# Nanobody substitutions at an acidic surface of the Enterococcus arginine repressor

This site on the Enterococcus arginine repressor posed a problem of charge and hydration. Its helices and adjoining loop were crowded with glutamates, interspersed with alanines, aromatic rings and an arginine. A binder covering such a surface has to compensate for the water it strips from charged groups.

Target sequence: MRKAQRHQVIKDLIHQESIHTQEELLGRLKELGVDATQATISRDIRDLKIVKTPDLNGENRFVLFQEMTVPSEEKQAASLNQLIQEHVTKVDTAQFLTILHTLPNNAQLLAAALDEYTLEQKVATLAGFDTIVIITKSVEDAEELAEFFLSRL

Starting nanobody: ELQLVESGGGLVQAGGSLTVSCAASGFTLSSFDIGWSRQAPGKERELVAGIYTGGRTLYADTVKGRFTISRDNAKNTLYLQMNSLKPEDTAMYYCARLRPGRRPRAFDIQYWGQGTQVTVSG

Predicted complex (target, then binder):
């Protein structure tokens, strides 16, 4: 099972259930078909920022410390959405590349907004005069990014 | 501080209707792709509906034609209208902010709420 999928199962469990110990969490994970060691689960707890807090009975349980959206992330998302809507004229893919066609002389501005916003599939961005090439790791990643851009038009 | 708070769950008879809602605070719903997922006990989480920032919607085949997702930007609130409910719709329903750039999937949720229970009796 991929780390991201295991992390989601952990998040769901501690959200839905009162889990009090790492041993309990591991046991529940095994019941759901997730095979992991105590060492792996300990690293997952740290990586996910899972903490303990008293429940209604005063017993500590695992909870996810949910991070707030920082003001700059929302501003960057809104700015990017607006720039896509205003400047992108066509979206293409070529293998692991996502290609954005823009209005003349607008590729650099959009690319700067893309560079400030985190899209996990994006390895690198190259901007010309009216074209942006986004390099990804796979055909699937390039298609997902293309759908993201198309959904904002 | 980012919060997603679901409400409107309850017990409903098969064939009935129910609307669940999700109040968001700490961010603007219309800036992100948002959706509803559900999870029944012992089953995997399923993404049932999504709405993109541009307003386009998507639905799982299991609910298409019966469920309607909508967003009220003025109230910063997401809705799921559920009609023609079946016992297999029984689940905890979660409002979710979807991971940007990914296809909407149950495994790629960036943030979610505590959920609201929907129980459909036969």
């Amino acid at each position: 099972m991929r780390k991201a999928q295991r992390h989601q199962v952990i998040k769901d469990l501690i959200h839905q259930e009162s889990i009090h110990t790492q041993e309990e969490l591991l046991g529940r994970l095994k019941e759901l078909g997730v095979d992991a060691t105590q060492a792996t689960i300990s690293r997952d707890i740290r990586d996910l920022k899972i903490v303990k807090t008293p429940d209604l009975n005063g017993e500590n349980r695992f909870v996810l410390f949910q991070e707030m959206t920082v003001p700059s992330e929302e501003k960057q998302a809104a700015s990017l959405n607006q720039l896509i809507q205003e400047h992108v004229t066509k979206v293409d893919t070529a293998q692991f590349l996502t290609i954005l066609h823009t209005l003349p002389n607008n590729a650099q501005l959009l690319a700067a907004a893309l560079d400030e916003y985190t899209l996990e599939q994006k390895v690198a961005t190259l901007a010309g005069f009216d074209t942006i090439v986004i390099i990804t790791k796979s055909v699937e990643d390039a298609e997902e990014l293309a759908e993201f851009f198309l959904s904002r038009l | 501080e980012l919060q997603l708070v679901e409400s409107g769950g309850g017990l409903v008879q098969a064939g009935g209707s129910l609307t669940v809602s999700c109040a968001a605070s700490g961010f603007t719903l219309s800036s992100f792709d948002i959706g509803w997922s559900r999870q029944a006990p012992g089953k995997e989480r399923e993404l049932v509906a999504g709405i993109y920032t541009g307003g386009r919607t998507l639905y799982a085949d299991t609910v298409k034609g019966r469920f309607t997702i909508s967003r009220d930007n003025a109230k910063n609130t997401l809705y799921l209208q559920m009609n023609s409910l079946k016992p297999e719709d029984t689940a905890m329903y979660y409002c979710a902010r979807l991971r940007p750039g990914r296809r909407p999937r149950a495994f790629d949720i960036q943030y979610w709420g505590q959920g609201t229970q929907v129980t459909v009796s036969g």

All structures and binding outcomes described here were computed, and none was measured. Numbering is sequential along each chain and follows no antibody scheme. Every substitution was made in the nanobody, and each mutant was compared with its parent, the best design up to that point.

## CDR1 and CDR2 against the helices

The first mutant carried S to V at position 31, where the serine's backbone had hydrogen-bonded to target N81. The substitution was predicted to improve binding greatly and was carried forward. Valine kept the backbone bond and also rested against target E74, A77 and A78. Its branched hydrocarbon probably suited this alanine patch better than a small hydroxyl group did.

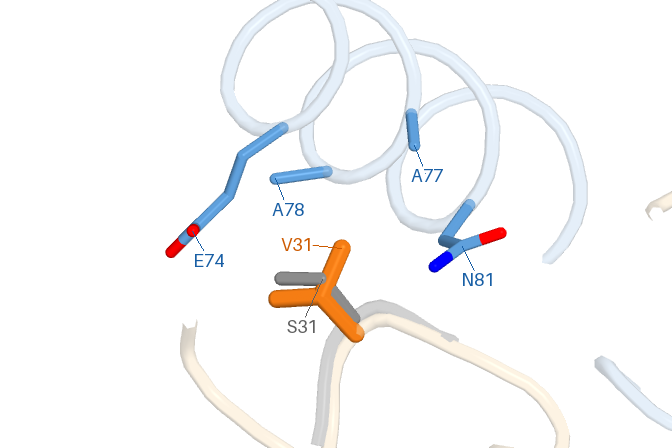
S to V at position 31 beside target E74, A77, A78 and N81, with the old side chain gray, the new one orange and target residues blue. The close-ups each come from a single predicted structure, whose polar contacts are dashed; the text counts only contacts that most of the models share.

In CDR2, T to V at position 53 replaced a threonine that lay against target R152. This was expected to help, and the mutant became the parent. The nanobody shifted on the target, with valine still against R152. Exchanging a hydroxyl for a methyl may have suited the aliphatic stretch of that arginine, although the shift made the cause uncertain.

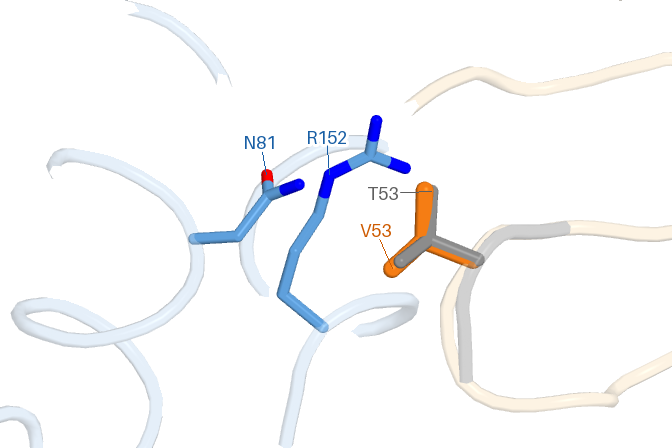
T to V at position 53 near target N81 and R152, with the old binder laid onto the new pose.

## Charged contacts of CDR3 and CDR1

R to N at position 102 removed a CDR3 arginine that formed a salt bridge with target E120 and leaned on Q121. The change was predicted to impair binding and was dropped. Asparagine made no lasting contact, perhaps because it was too short. The nanobody moved, its P100 and G101 losing their hold on target Y117 and Q121, while its F32 met target E73 and its Y52 and R56 reached E147.

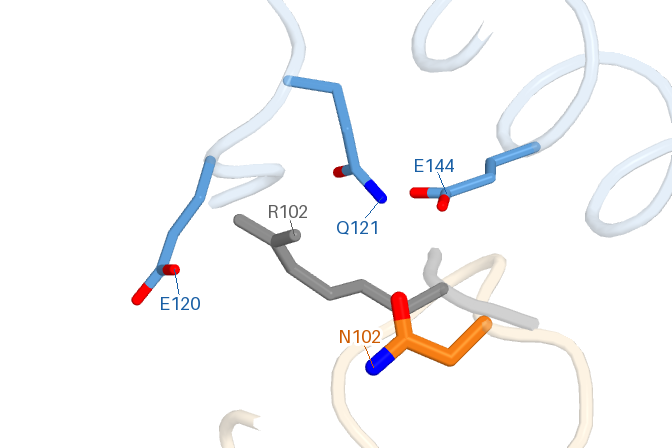
R to N at position 102, with target E120, Q121 and E144.

The same arginine, in contact with target E120 and Q121, was then changed by R to Y at position 102. This was expected to hurt, so the parent stayed. Tyrosine lay against E120 and hydrogen-bonded to it, but missed Q121. Despite new contacts elsewhere, binder R103 and R105 lost their salt bridges to target E147 and E144, suggesting that the ring unsettled the neighbouring part of CDR3.

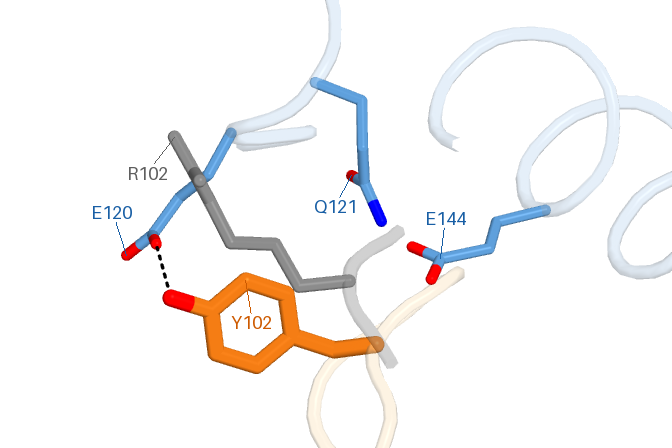
R to Y at position 102, with target E120, Q121 and E144.

In CDR1, D to S at position 33 replaced the aspartate paired with target R152. The mutant was predicted to be severely impaired in binding and was set aside. Serine only grazed target S151. The pose changed, bringing binder R56 to target E147 but breaking CDR3 contacts with Y117, E120 and E144. The lost ion pair had probably helped to orient the nanobody.

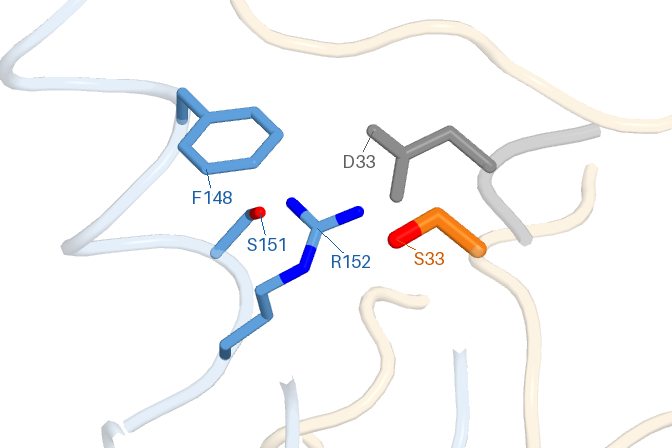
D to S at position 33, with target F148, S151 and R152.

F to D at position 27 altered a phenylalanine that only brushed target E74. The substitution was predicted to be damaging and was not kept. Aspartate sat against E74, and repulsion between the carboxylates likely outweighed a new contact between binder V53 and target N81.

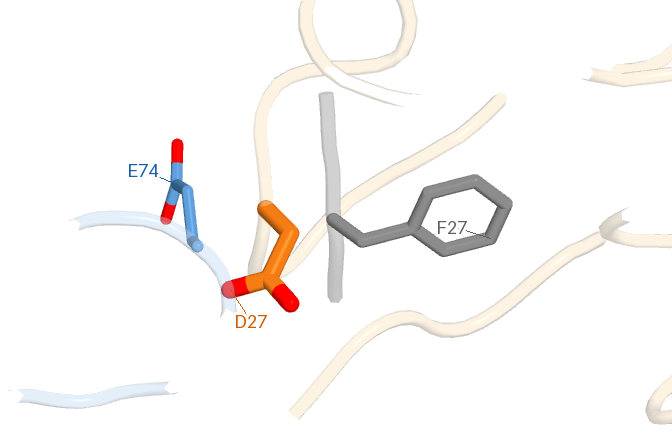
F to D at position 27 beside target E74.

Another mutant, R to F at position 102, again replaced the partner of target E120 and Q121. It was expected to hurt and was discarded. Phenylalanine found no stable partner, although binder P100 gained contact with target F148. A ring with neither charge nor a hydrogen-bond donor presumably had little to offer this polar loop.

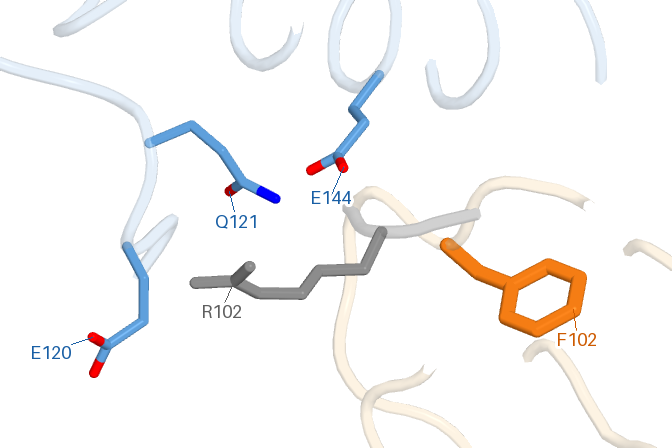
R to F at position 102, with target E120, Q121 and E144.

## Aromatic positions and the base of CDR3

F to L at position 32 was combined with Y to N at position 111. The phenylalanine had covered target E74 and A77, and the tyrosine had touched Q66. Together the substitutions were predicted to impair binding, and neither was retained. Both new side chains lost contact as the nanobody shifted and its F27 settled against target E73 and E74. Lost aromatic packing was a plausible cause, but the cost could not be assigned to either position.

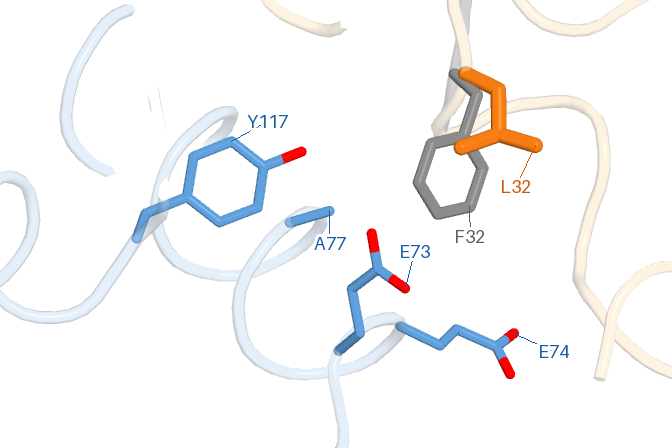
F to L at position 32, with target E73, E74, A77 and Y117.

The next mutant paired F to E at position 107 with D to S at position 108, where neither original residue had made sustained contact with the target. The pair was predicted to be advantageous, and both entered the parent. The new residues made no sustained contact either, so direct contacts did not explain the gain, and neither substitution could be credited alone.

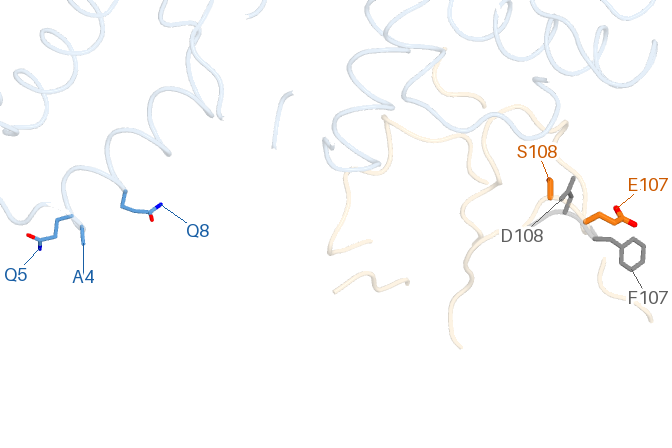
F to E at position 107 and D to S at position 108, with target A4, Q5 and Q8.

F to V at position 32 came with R to Q at position 102. In this parent, the phenylalanine lay on target E74 and A77, while the arginine formed salt bridges with E120, D141 and E144 and touched Q121. The combination was expected to hurt badly and was rejected. Valine had no steady partner, and glutamine made only a hydrogen bond to E120. Binder V31 also lost target A77, and binder R97 lost its salt bridge to E73. Weakening separate parts of the interface at once may have accounted for the size of the effect.

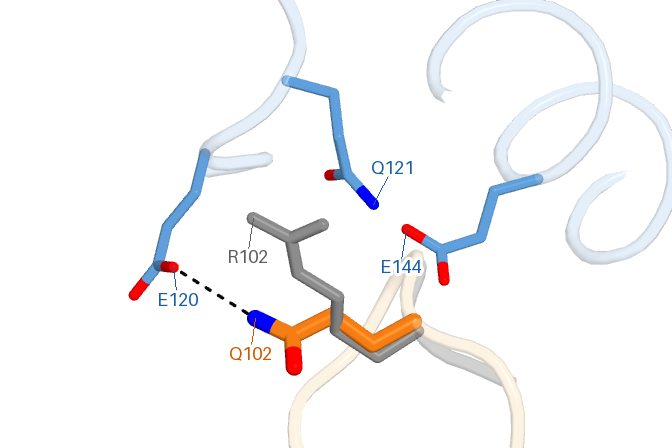
R to Q at position 102 near target E120, Q121 and E144, with the old binder laid onto the new pose.

Q to N at position 110 shortened a side chain that skimmed target E73. It was predicted to be tolerated, with no gain, and the parent was kept. Asparagine made no regular contact, which suggested that the original touch had contributed little.

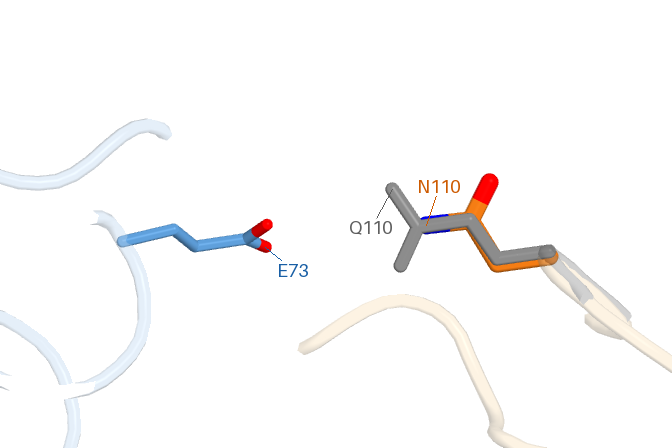
Q to N at position 110 beside target E73.

## Along the target's C-terminal helix

R to H at position 102 was made together with R to S at position 105. The former arginine had engaged target E120, Q121, D141 and E144, and the latter had paired with E144. Predicted binding was about unchanged, and the parent stood. Serine lost contact, while histidine hydrogen-bonded to E120 and lay against Q121. No other replacement at position 102 had held both of these loop residues, so that arrangement may have mattered more than a full positive charge.

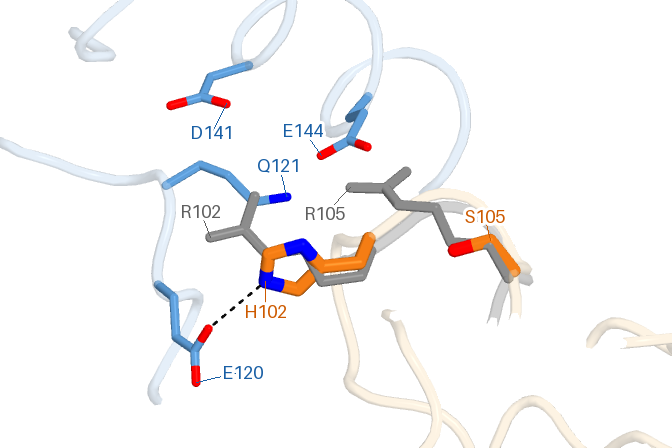
R to H at position 102 and R to S at position 105, with target E120, Q121, D141 and E144.

R to S at position 103 replaced an arginine that paired with target E147 and held E144 through packing and a backbone hydrogen bond. The substitution was expected neither to help nor to hurt and was not adopted. Serine preserved the E144 contacts and added a side-chain hydrogen bond there, while binder R56 took over the salt bridge to E147. These gains probably offset the loss.

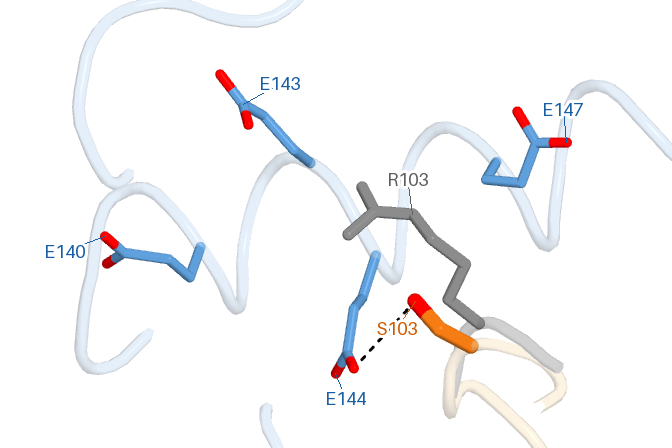
R to S at position 103, with target E140, E143, E144 and E147.

D to P at position 33 exchanged the salt-bridge partner of target R152 for a cyclic residue. This was predicted to be highly damaging, and the parent remained. Proline did not engage the target, and the only contact gained lay between binder P100 and target F148. Proline may have strained CDR1, but the similar result with serine pointed to the missing carboxylate.

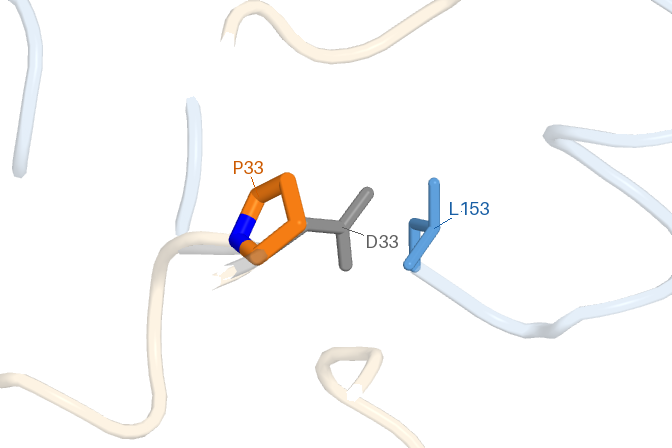
D to P at position 33 near target L153, with the old binder laid onto the new pose.

In CDR2, R to T at position 56 changed a residue in marginal contact with target S151. It was expected to make little difference and was not carried forward. Threonine made no persistent contact. Although the arginine had reached target E147 in several mutants, it apparently added little in the parent.

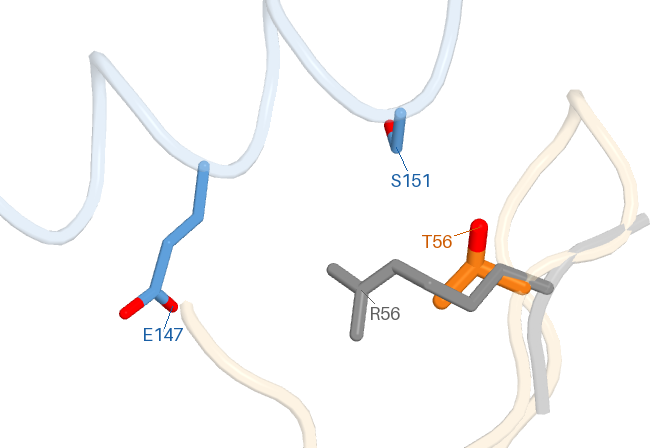
R to T at position 56, with target E147 and S151.

R to N at position 105 replaced an arginine that formed a salt bridge with target E144. The change was predicted to be tolerated without benefit, leaving the parent in place. Asparagine had no lasting partner. The bridge may have been redundant, since binder R102 and R103 also engaged E144 in the parent.

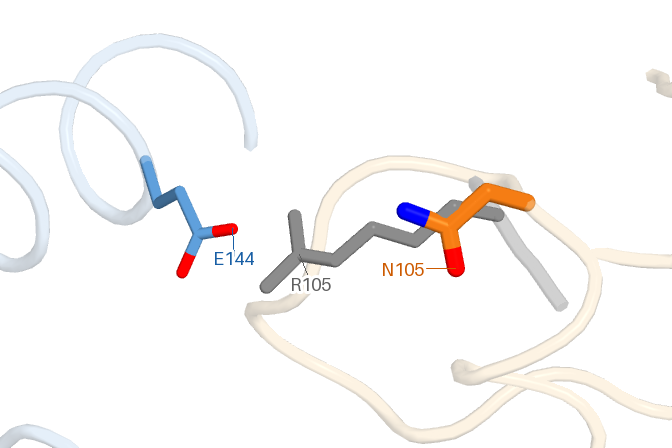
R to N at position 105 beside target E144.

## The whole interface

The best design combined S to V at position 31, T to V at position 53, F to E at position 107 and D to S at position 108. It was predicted to bind far better than the starting nanobody, and its interface was modelled with confidence.

Final nanobody: ELQLVESGGGLVQAGGSLTVSCAASGFTLSVFDIGWSRQAPGKERELVAGIYVGGRTLYADTVKGRFTISRDNAKNTLYLQMNSLKPEDTAMYYCARLRPGRRPRAESIQYWGQGTQVTVSG

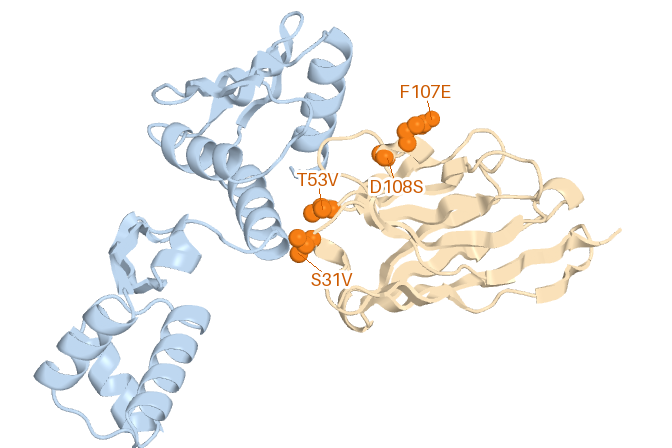
The final complex, with the target pale blue, the binder pale orange and side chains that differ from the start as orange spheres.

The predictions favored a binder with an aspartate at position 33 to pair with target R152, and small hydrophobic side chains at positions 31 and 53, facing target A77 and A78 and target R152, respectively. At position 102 they favored a hydrogen-bond donor able to engage both target E120 and Q121. Arginine served, as did histidine in a double mutant. They also supported keeping binder F32 and adopting E107 with S108, although those positions were changed only in pairs.

The changes to avoid were removing the carboxylate at position 33, placing an acid at position 27 beside target E74, and putting asparagine, phenylalanine or tyrosine at position 102. Binder arginines 56, 103 and 105 were each replaceable, so even on this acidic surface, predicted binding appeared to depend more on well-placed partners than on total positive charge.